# Reading a nanobody interface, swap by swap

A tryptophan sits in a loop of our target, a PH domain-containing protein from Carnobacterium, and the framework of a nanobody rests against it. The nanobody's CDR2 and CDR3 meet a mixture of charged and nonpolar target residues.

Here is the target: MKEDVIVNYLDRHGLEAKTGSTILVERKTRNRKWYAALLGKNETEKIYLNFGKKEFVILPLVQDSMALIEGDYAQVPLLEVKSIYFKKQPNHYTLIIQYNDATADDDRIKKYKVPKEVADSPWHKQNLANLIERYGLKEPK

And here is our starting nanobody: QLQLVESGGGLVQAGGSMRLSCAASRNIKLLEMGWHRQAPGKQRELVAKINGEKLYYADSVKGRFTISRDNTKNTVYLQMNSLKVEDTAVYYCAAWREIDKDKYWGQGTQVTVSS

The predicted pose of the binder on its target:
């Protein structure tokens, strides 16, 4: 998928559209028996994140086709975020986002697995480098 | 753990109406709720969602479908009017927190619209 498909999606929904700031990440899913069939056998799901100046946007995907879903996005104002940073891992990065609000279901820290490269999406590697420079890299524990 | 159970699907003639229900096992007051659908050979799409007072409808269903919720019954509804053959799909209820879109899914209910 080209990044301008994602940027155009953001623009069509009146969202802050930022070229050069989209990455593909993985997160753990909430499993039900049938949900595994809907997502295939994966216990993780792939999503796009797009980081603007005032907010980042979460874009869930149809897991088998990797297609964007019209109207299915979340806007997270950066004012609600305490910190964003990356940790380097042997074969990937971990993106950590810490939220200010404890009432966000006591889940103040979100972790995402970030591949170093994505096949058919060469923009991911460059954008990841840009975001690491912007938000910072911390040593693994 | 939140459980969602859809009901109300079935066979209906084109131009007819049908109401889907999604019963939740927990209080839904603070959740976003919505309906997705998937037709054979097509990608899953978001049909409608409700977040407090904000509503969303896919262009293909605007003016025909209405999403609503009853917090006292922990249930979300999809009223489908003026049904078309292209509305034939499995309809899935979903609930999620706005901040991360980490969804809980129902098992789905089949809607078949015959000409």
């Amino acid at each position: 998928m080209k990044e301008d498909v994602i940027v155009n999606y953001l623009d069509r929904h009146g969202l802050e559209a930022k070229t050069g700031s989209t990455i593909l990440v993985e997160r753990k899913t909430r499993n039900r028996k049938w949900y595994a069939a809907l997502l295939g056998k994966n216990e993780t799901e792939k999503i796009y994140l797009n980081f603007g100046k005032k907010e980042f946007v979460i874009l869930p995907l149809v897991q088998d086709s990797m297609a964007l879903i019209e109207g299915d996005y979340a806007q997270v104002p950066l004012l609600e975020v305490k910190s964003i940073y990356f940790k380097k891992q042997p074969n990937h990065y971990t993106l950590i986002i810490q939220y200010n609000d404890a009432t966000a279901d006591d889940d103040r820290i979100k972790k995402y697995k970030v591949p170093k490269e994505v096949a058919d999406s060469p923009w991911h590697k460059q954008n990841l480098a840009n975001l690491i420079e912007r938000y910072g890299l911390k040593e693994p524990k | 753990q939140l459980q969602l159970v859809e009901s109300g699907g079935g066979l209906v003639q084109a131009g007819g109406s049908m109401r889907l229900s999604c019963a939740a096992s927990r209080n839904i007051k603070l959740l976003e709720m919505g309906w997705h659908r998937q037709a054979p050979g097509k990608q899953r799409e978001l049909v409608a969602k409700i977040n407090g007072e904000k509503l969303y409808y896919a262009d293909s269903v605007k003016g025909r479908f209405t999403i609503s919720r009853d917090n006292t019954k922990n249930t979300v509804y999809l009223q489908m009017n003026s049904l078309k053959v292209e509305d034939t799909a499995v309809y899935y209820c979903a609930a999620w927190r706005e901040i991360d879109k980490d969804k809980y899914w129902g098992q789905g209910t089949q809607v078949t619209v015959s000409s």

Every structure and outcome we discuss is computed rather than measured, so real binding may differ. Numbering runs sequentially along each chain, without an antibody scheme. Each variant is compared with the template, meaning the best design so far.

## 1. D100W

We begin in CDR3 with D100W, and predicted affinity is far lower. The aspartate forms a salt bridge with target K110, whereas the tryptophan variant has no dependable placement. Losing the charge, adding bulk, or both could be responsible.

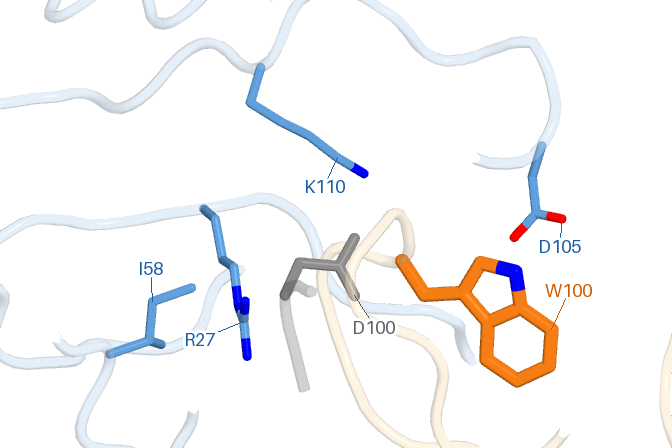
D100W, laid onto the template's pose, with the old side chain gray, the new one orange, and target R27, I58, D105 and K110 blue. Here and below, any dashes link polar atoms that lie close in one sampled model; the text follows the consensus of the predictions, so the two can differ.

## 2. Y56R

Over in CDR2, Y56R ranks far worse. The tyrosine hydrogen-bonds to the backbone of target E70 and lies against G71. With arginine, the complex becomes uncertain, perhaps because a flat ring suits this stretch of backbone better than a flexible, charged chain.

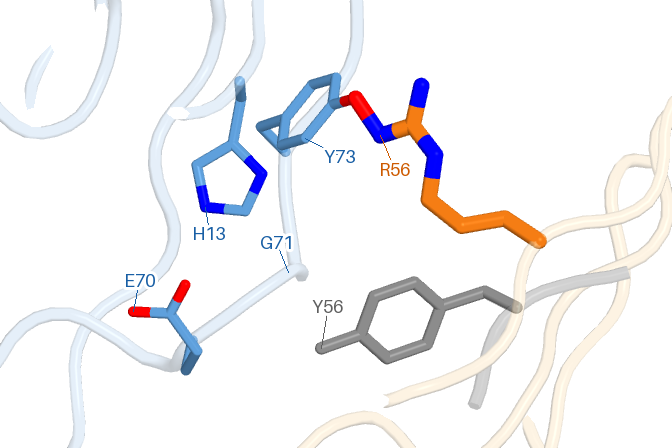
Y56R beside target E70, G71 and Y73.

## 3. R97L/K103T/Y104S

The CDR3 combination R97L/K103T/Y104S is predicted to be very harmful. In the template, R97 pairs with target D105, K103 pairs with target D72, and Y104 leans on target R30. Both charges and the ring go together, and no clear binding mode remains, so we cannot apportion blame.

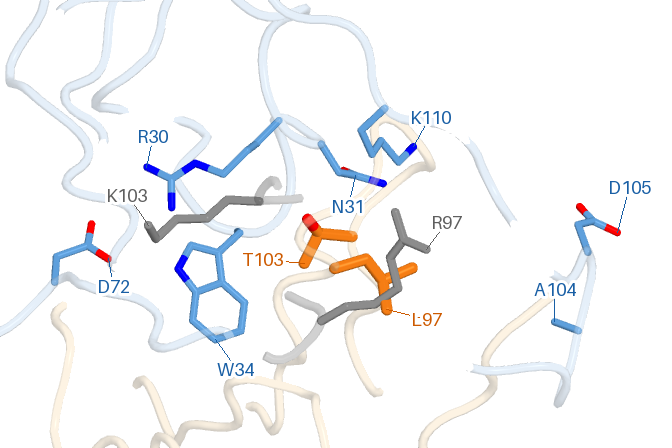
R97L and K103T, with target R30, D72, D105 and K110.

## 4. Y56R/I99V/D100Y

Spanning CDR2 and CDR3, Y56R/I99V/D100Y gives far lower predicted affinity. It shortens the side chain touching target Y99 and removes the acid facing target K110, and the nanobody cannot be reliably positioned. Y56R was damaging alone, so we learn little about its companions.

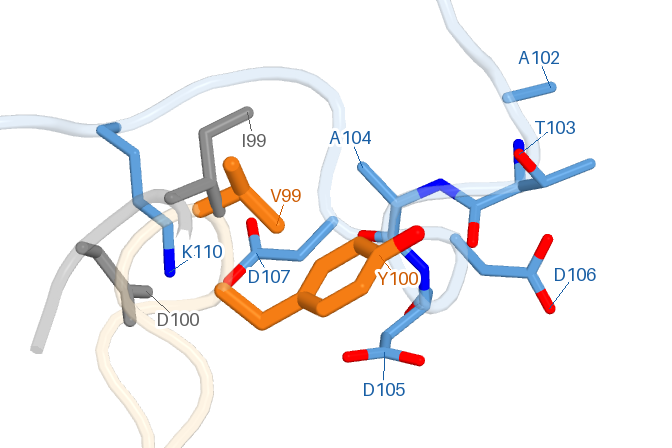
D100Y and I99V, laid onto the template's pose, near target A104, D105 and K110.

## 5. D102K

Now we reverse a CDR3 charge with D102K, and the variant ranks far worse. The aspartate lies against target R30. Lysine would plausibly repel that arginine, although the resulting structure is too uncertain to show this.

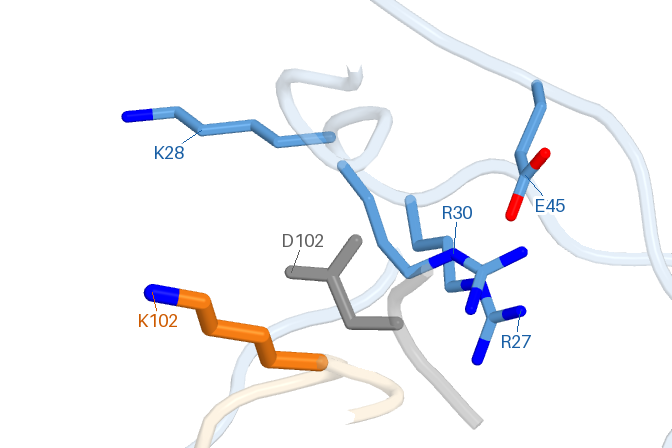
D102K among target R27, K28, R30 and E45.

## 6. I99T

I99T, also in CDR3, is predicted to be helpful. Isoleucine simply rests against target Y99. Threonine keeps that contact, adds a backbone hydrogen bond to it, and hydrogen-bonds to target R108. Its branched shape and hydroxyl seem to suit this partly polar spot.

Nearby, binder D102 gains contact with target R27 and a backbone hydrogen bond to R30. We carry I99T forward in the template.

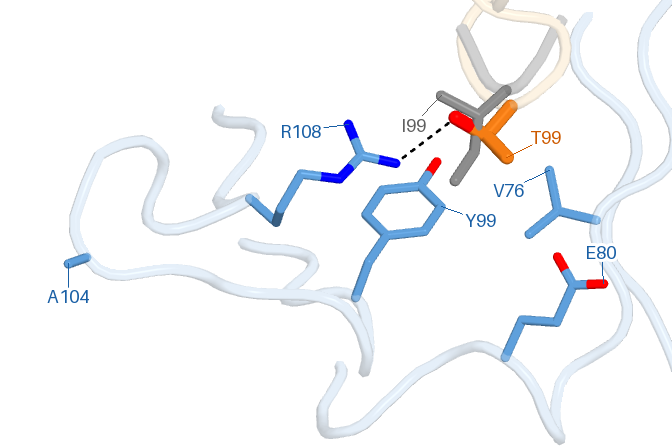
I99T with target V76, E80, Y99 and R108.

## 7. E98Y

Next door, E98Y makes predicted affinity far lower. The glutamate only grazes target Y73, A74 and Q75, yet with tyrosine no convincing complex emerges. Those faint contacts do not explain so large a drop.

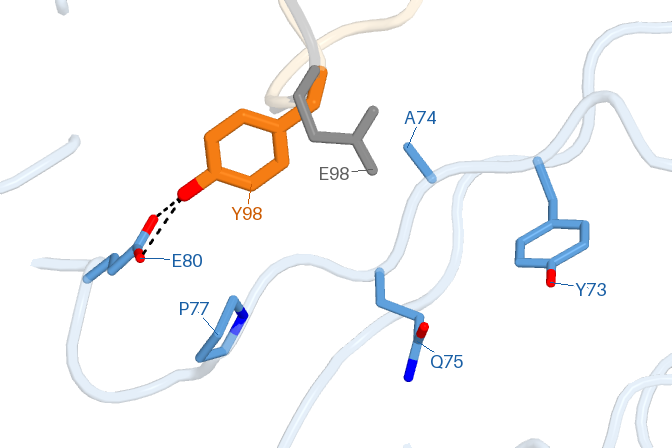
E98Y near target Y73, A74 and Q75.

## 8. D102Y

Back at binder position 102, D102Y ranks far worse. The aspartate now forms salt bridges with target R27 and R30, despite the like charge of target E45 nearby. Tyrosine leaves the docking unresolved, as lysine did, which suggests that these arginines favor a small acidic partner.

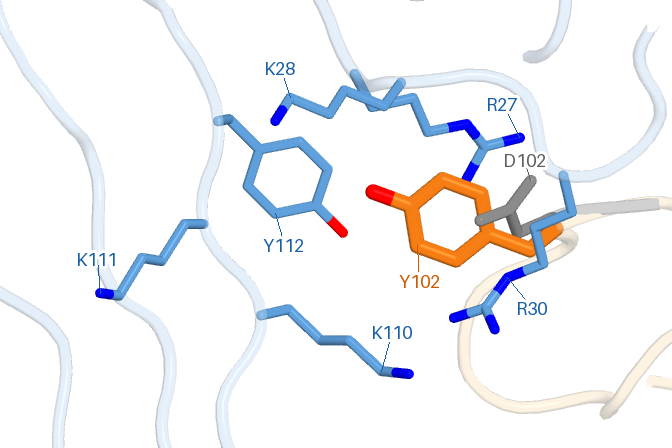
D102Y with target R27, R30, K110 and Y112.

## 9. D100E/D102Y/K103L

Together, the CDR3 swaps D100E/D102Y/K103L are predicted to be very harmful. They lengthen the acid facing target K110 and remove charges paired with target R27, R30 and D72. No trustworthy arrangement results. D102Y could account for this alone, so the other swaps remain unjudged.

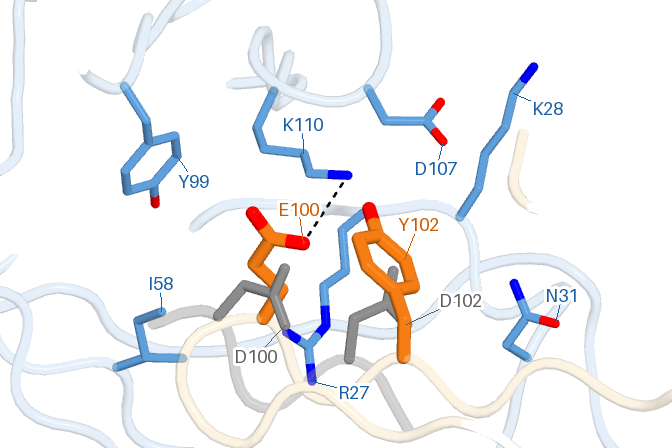
D100E and D102Y amid target R27, K28, Y99 and K110.

## 10. D100Q/K101R/K103Y

With D100Q/K101R/K103Y in the same loop, predicted affinity is far lower. In the template, D100 pairs with target K110, while K101 and K103 both pair with target D72. Only position 101 keeps its charge, and the variant's placement is doubtful. Lost salt bridges are a reasonable explanation, but no swap is isolated.

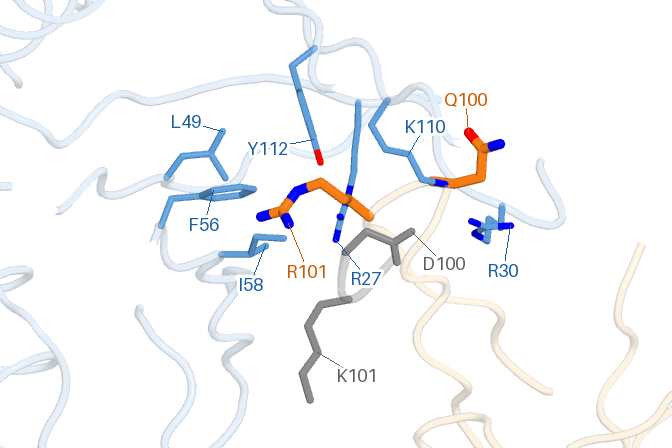
K101R and D100Q, laid onto the template's pose, with target R27, R30, I58 and K110.

## 11. D100E

Taken alone, D100E is predicted to be harmless, ranking about level with the template. Glutamate preserves the backbone hydrogen bond to target R27 and the salt bridge to K110. It also pairs with target R30 and R108 and touches Y99, for no net gain. We can infer that charge matters more here than exact length. The template keeps D100.

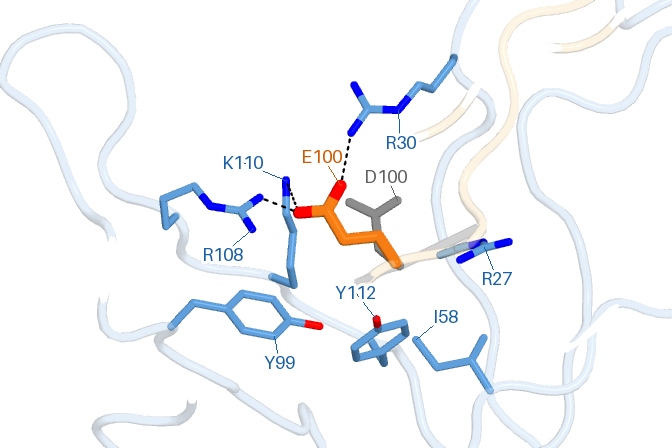
D100E surrounded by target R27, R30, Y99, R108 and K110.

## 12. Y56L

Returning to CDR2, we find that Y56L ranks far worse. Leucine has neither a hydroxyl for the backbone of target E70 nor a flat face for G71, and the complex is poorly defined. Since arginine also fared badly, tyrosine's ring, its hydroxyl, or both probably matter.

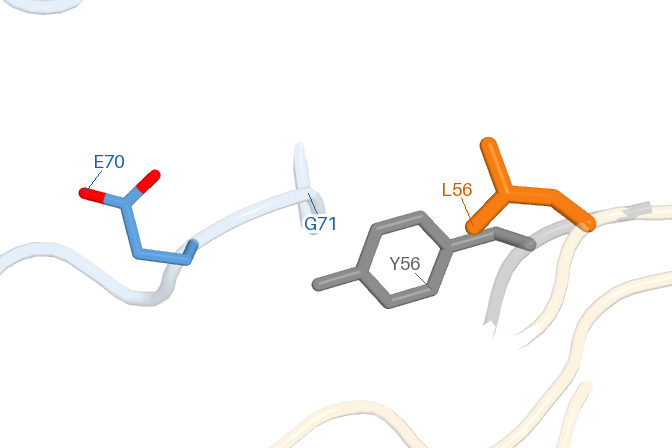
Y56L beside target E70 and G71.

## 13. E98L

In CDR3, E98L gives higher predicted affinity. Glutamate brushed target Y73, A74 and Q75, and leucine makes no lasting contact at all. The nanobody shifts, however: its H36 meets target D72, and its W96 settles on target I58 and P60. Meanwhile, binder T99 lets go of target Y99, and binder D100 loses its backbone hydrogen bond to target R27.

The benefit may come from that rearrangement, though the contacts do not tell us why leucine and tyrosine differ so sharply. E98L joins the template.

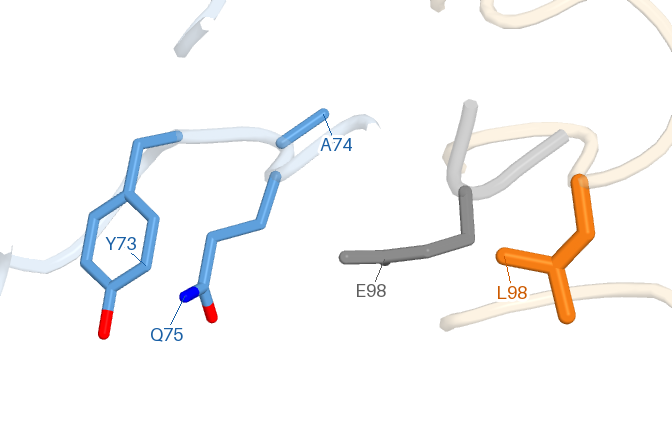
E98L near target Y73, A74 and Q75.

## 14. K101Y

Further along CDR3, K101Y ranks better. In the shifted template, lysine touches target V76 and Y99 and pairs with E80. Tyrosine keeps the backbone hydrogen bond to target R27 but nestles against I58, P60, D72, Y73 and A74, hydrogen-bonding to D72 and the backbone of Y73. A ring with a polar tip seems well matched to this nonpolar patch and its polar rim.

The nanobody moves again, giving up the new H36 and W96 contacts. Its Q43 reaches target V62, while its R44 and K49 hydrogen-bond to the backbones of target L38 and Y73, respectively. We keep K101Y.

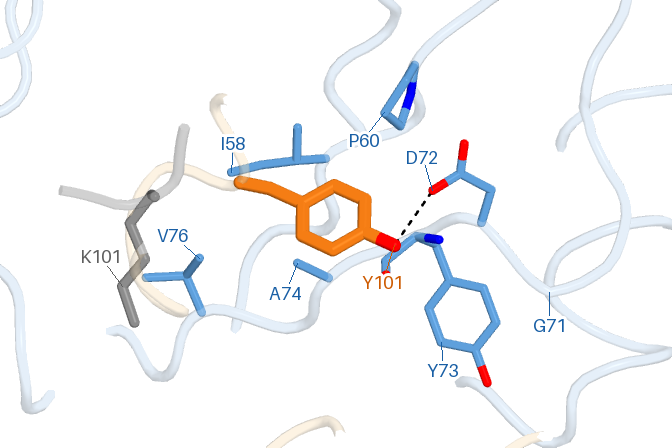
K101Y with target I58, P60, D72, Y73 and A74.

## 15. E32S/L55I/L98E

E32S/L55I/L98E, with a swap in each CDR, is predicted to be helpful. Binder positions 32 and 55 have no persistent target contact before or after. The restored glutamate at 98 rests on target A74, which leucine only skimmed. Binder Q43 leaves target V62, and binder W105 loses a backbone hydrogen bond to target Y35. These changes do not clearly explain the gain, and no single swap can take credit. All three enter the template.

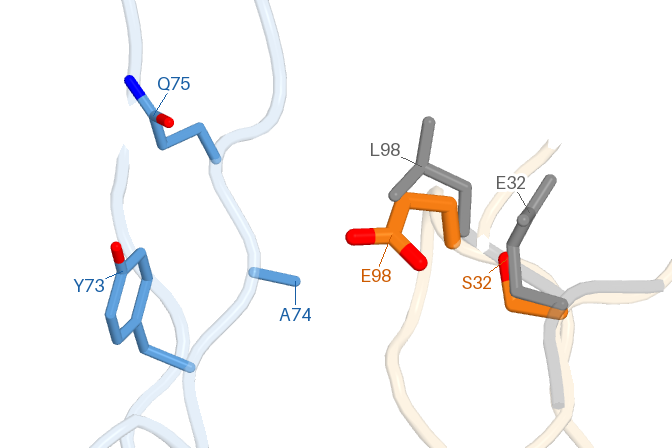
L98E and E32S, with target Y73, A74 and Q75.

## What this target wants

That last template is the best of the series: QLQLVESGGGLVQAGGSMRLSCAASRNIKLLSMGWHRQAPGKQRELVAKINGEKIYYADSVKGRFTISRDNTKNTVYLQMNSLKVEDTAVYYCAAWRETDYDKYWGQGTQVTVSS

It carries E32S/L55I/I99T/K101Y, ranks far better than the start, and has a confidently predicted interface.

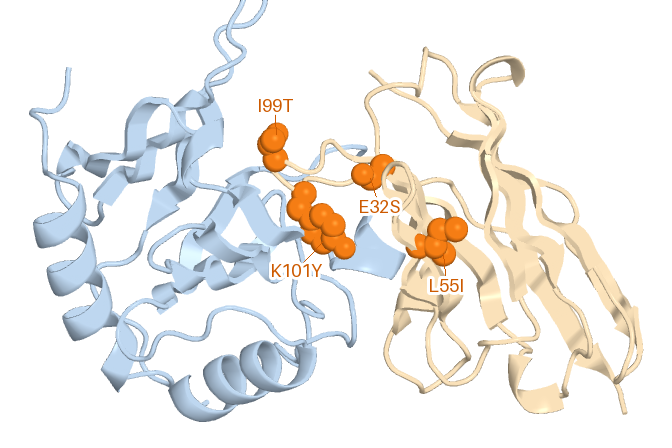
The whole final complex, with the target pale blue, the binder pale orange, and side chains that differ from the start as orange spheres.

So what do the predictions favor? In CDR3, they favor threonine at 99 for target Y99 and R108, and tyrosine at 101 for the patch around target I58 and P60. That tyrosine is best flanked by acids, aspartate or glutamate at 100 and aspartate at 102, facing target R27, R30 and K110. In CDR2, they favor tyrosine at 56 against the backbone of target E70 and G71.

Binder R97, K103 and Y104 add salt bridges and packing, but were changed only in groups. Framework residues 105 to 107 cover the region around target W34, our opening tryptophan, and were never varied.

The predictions argue against replacing the acids at 100 and 102 with aromatics, reversing the charge at 102, putting arginine or leucine at 56, and placing tyrosine at 98, however lightly that position touches the target.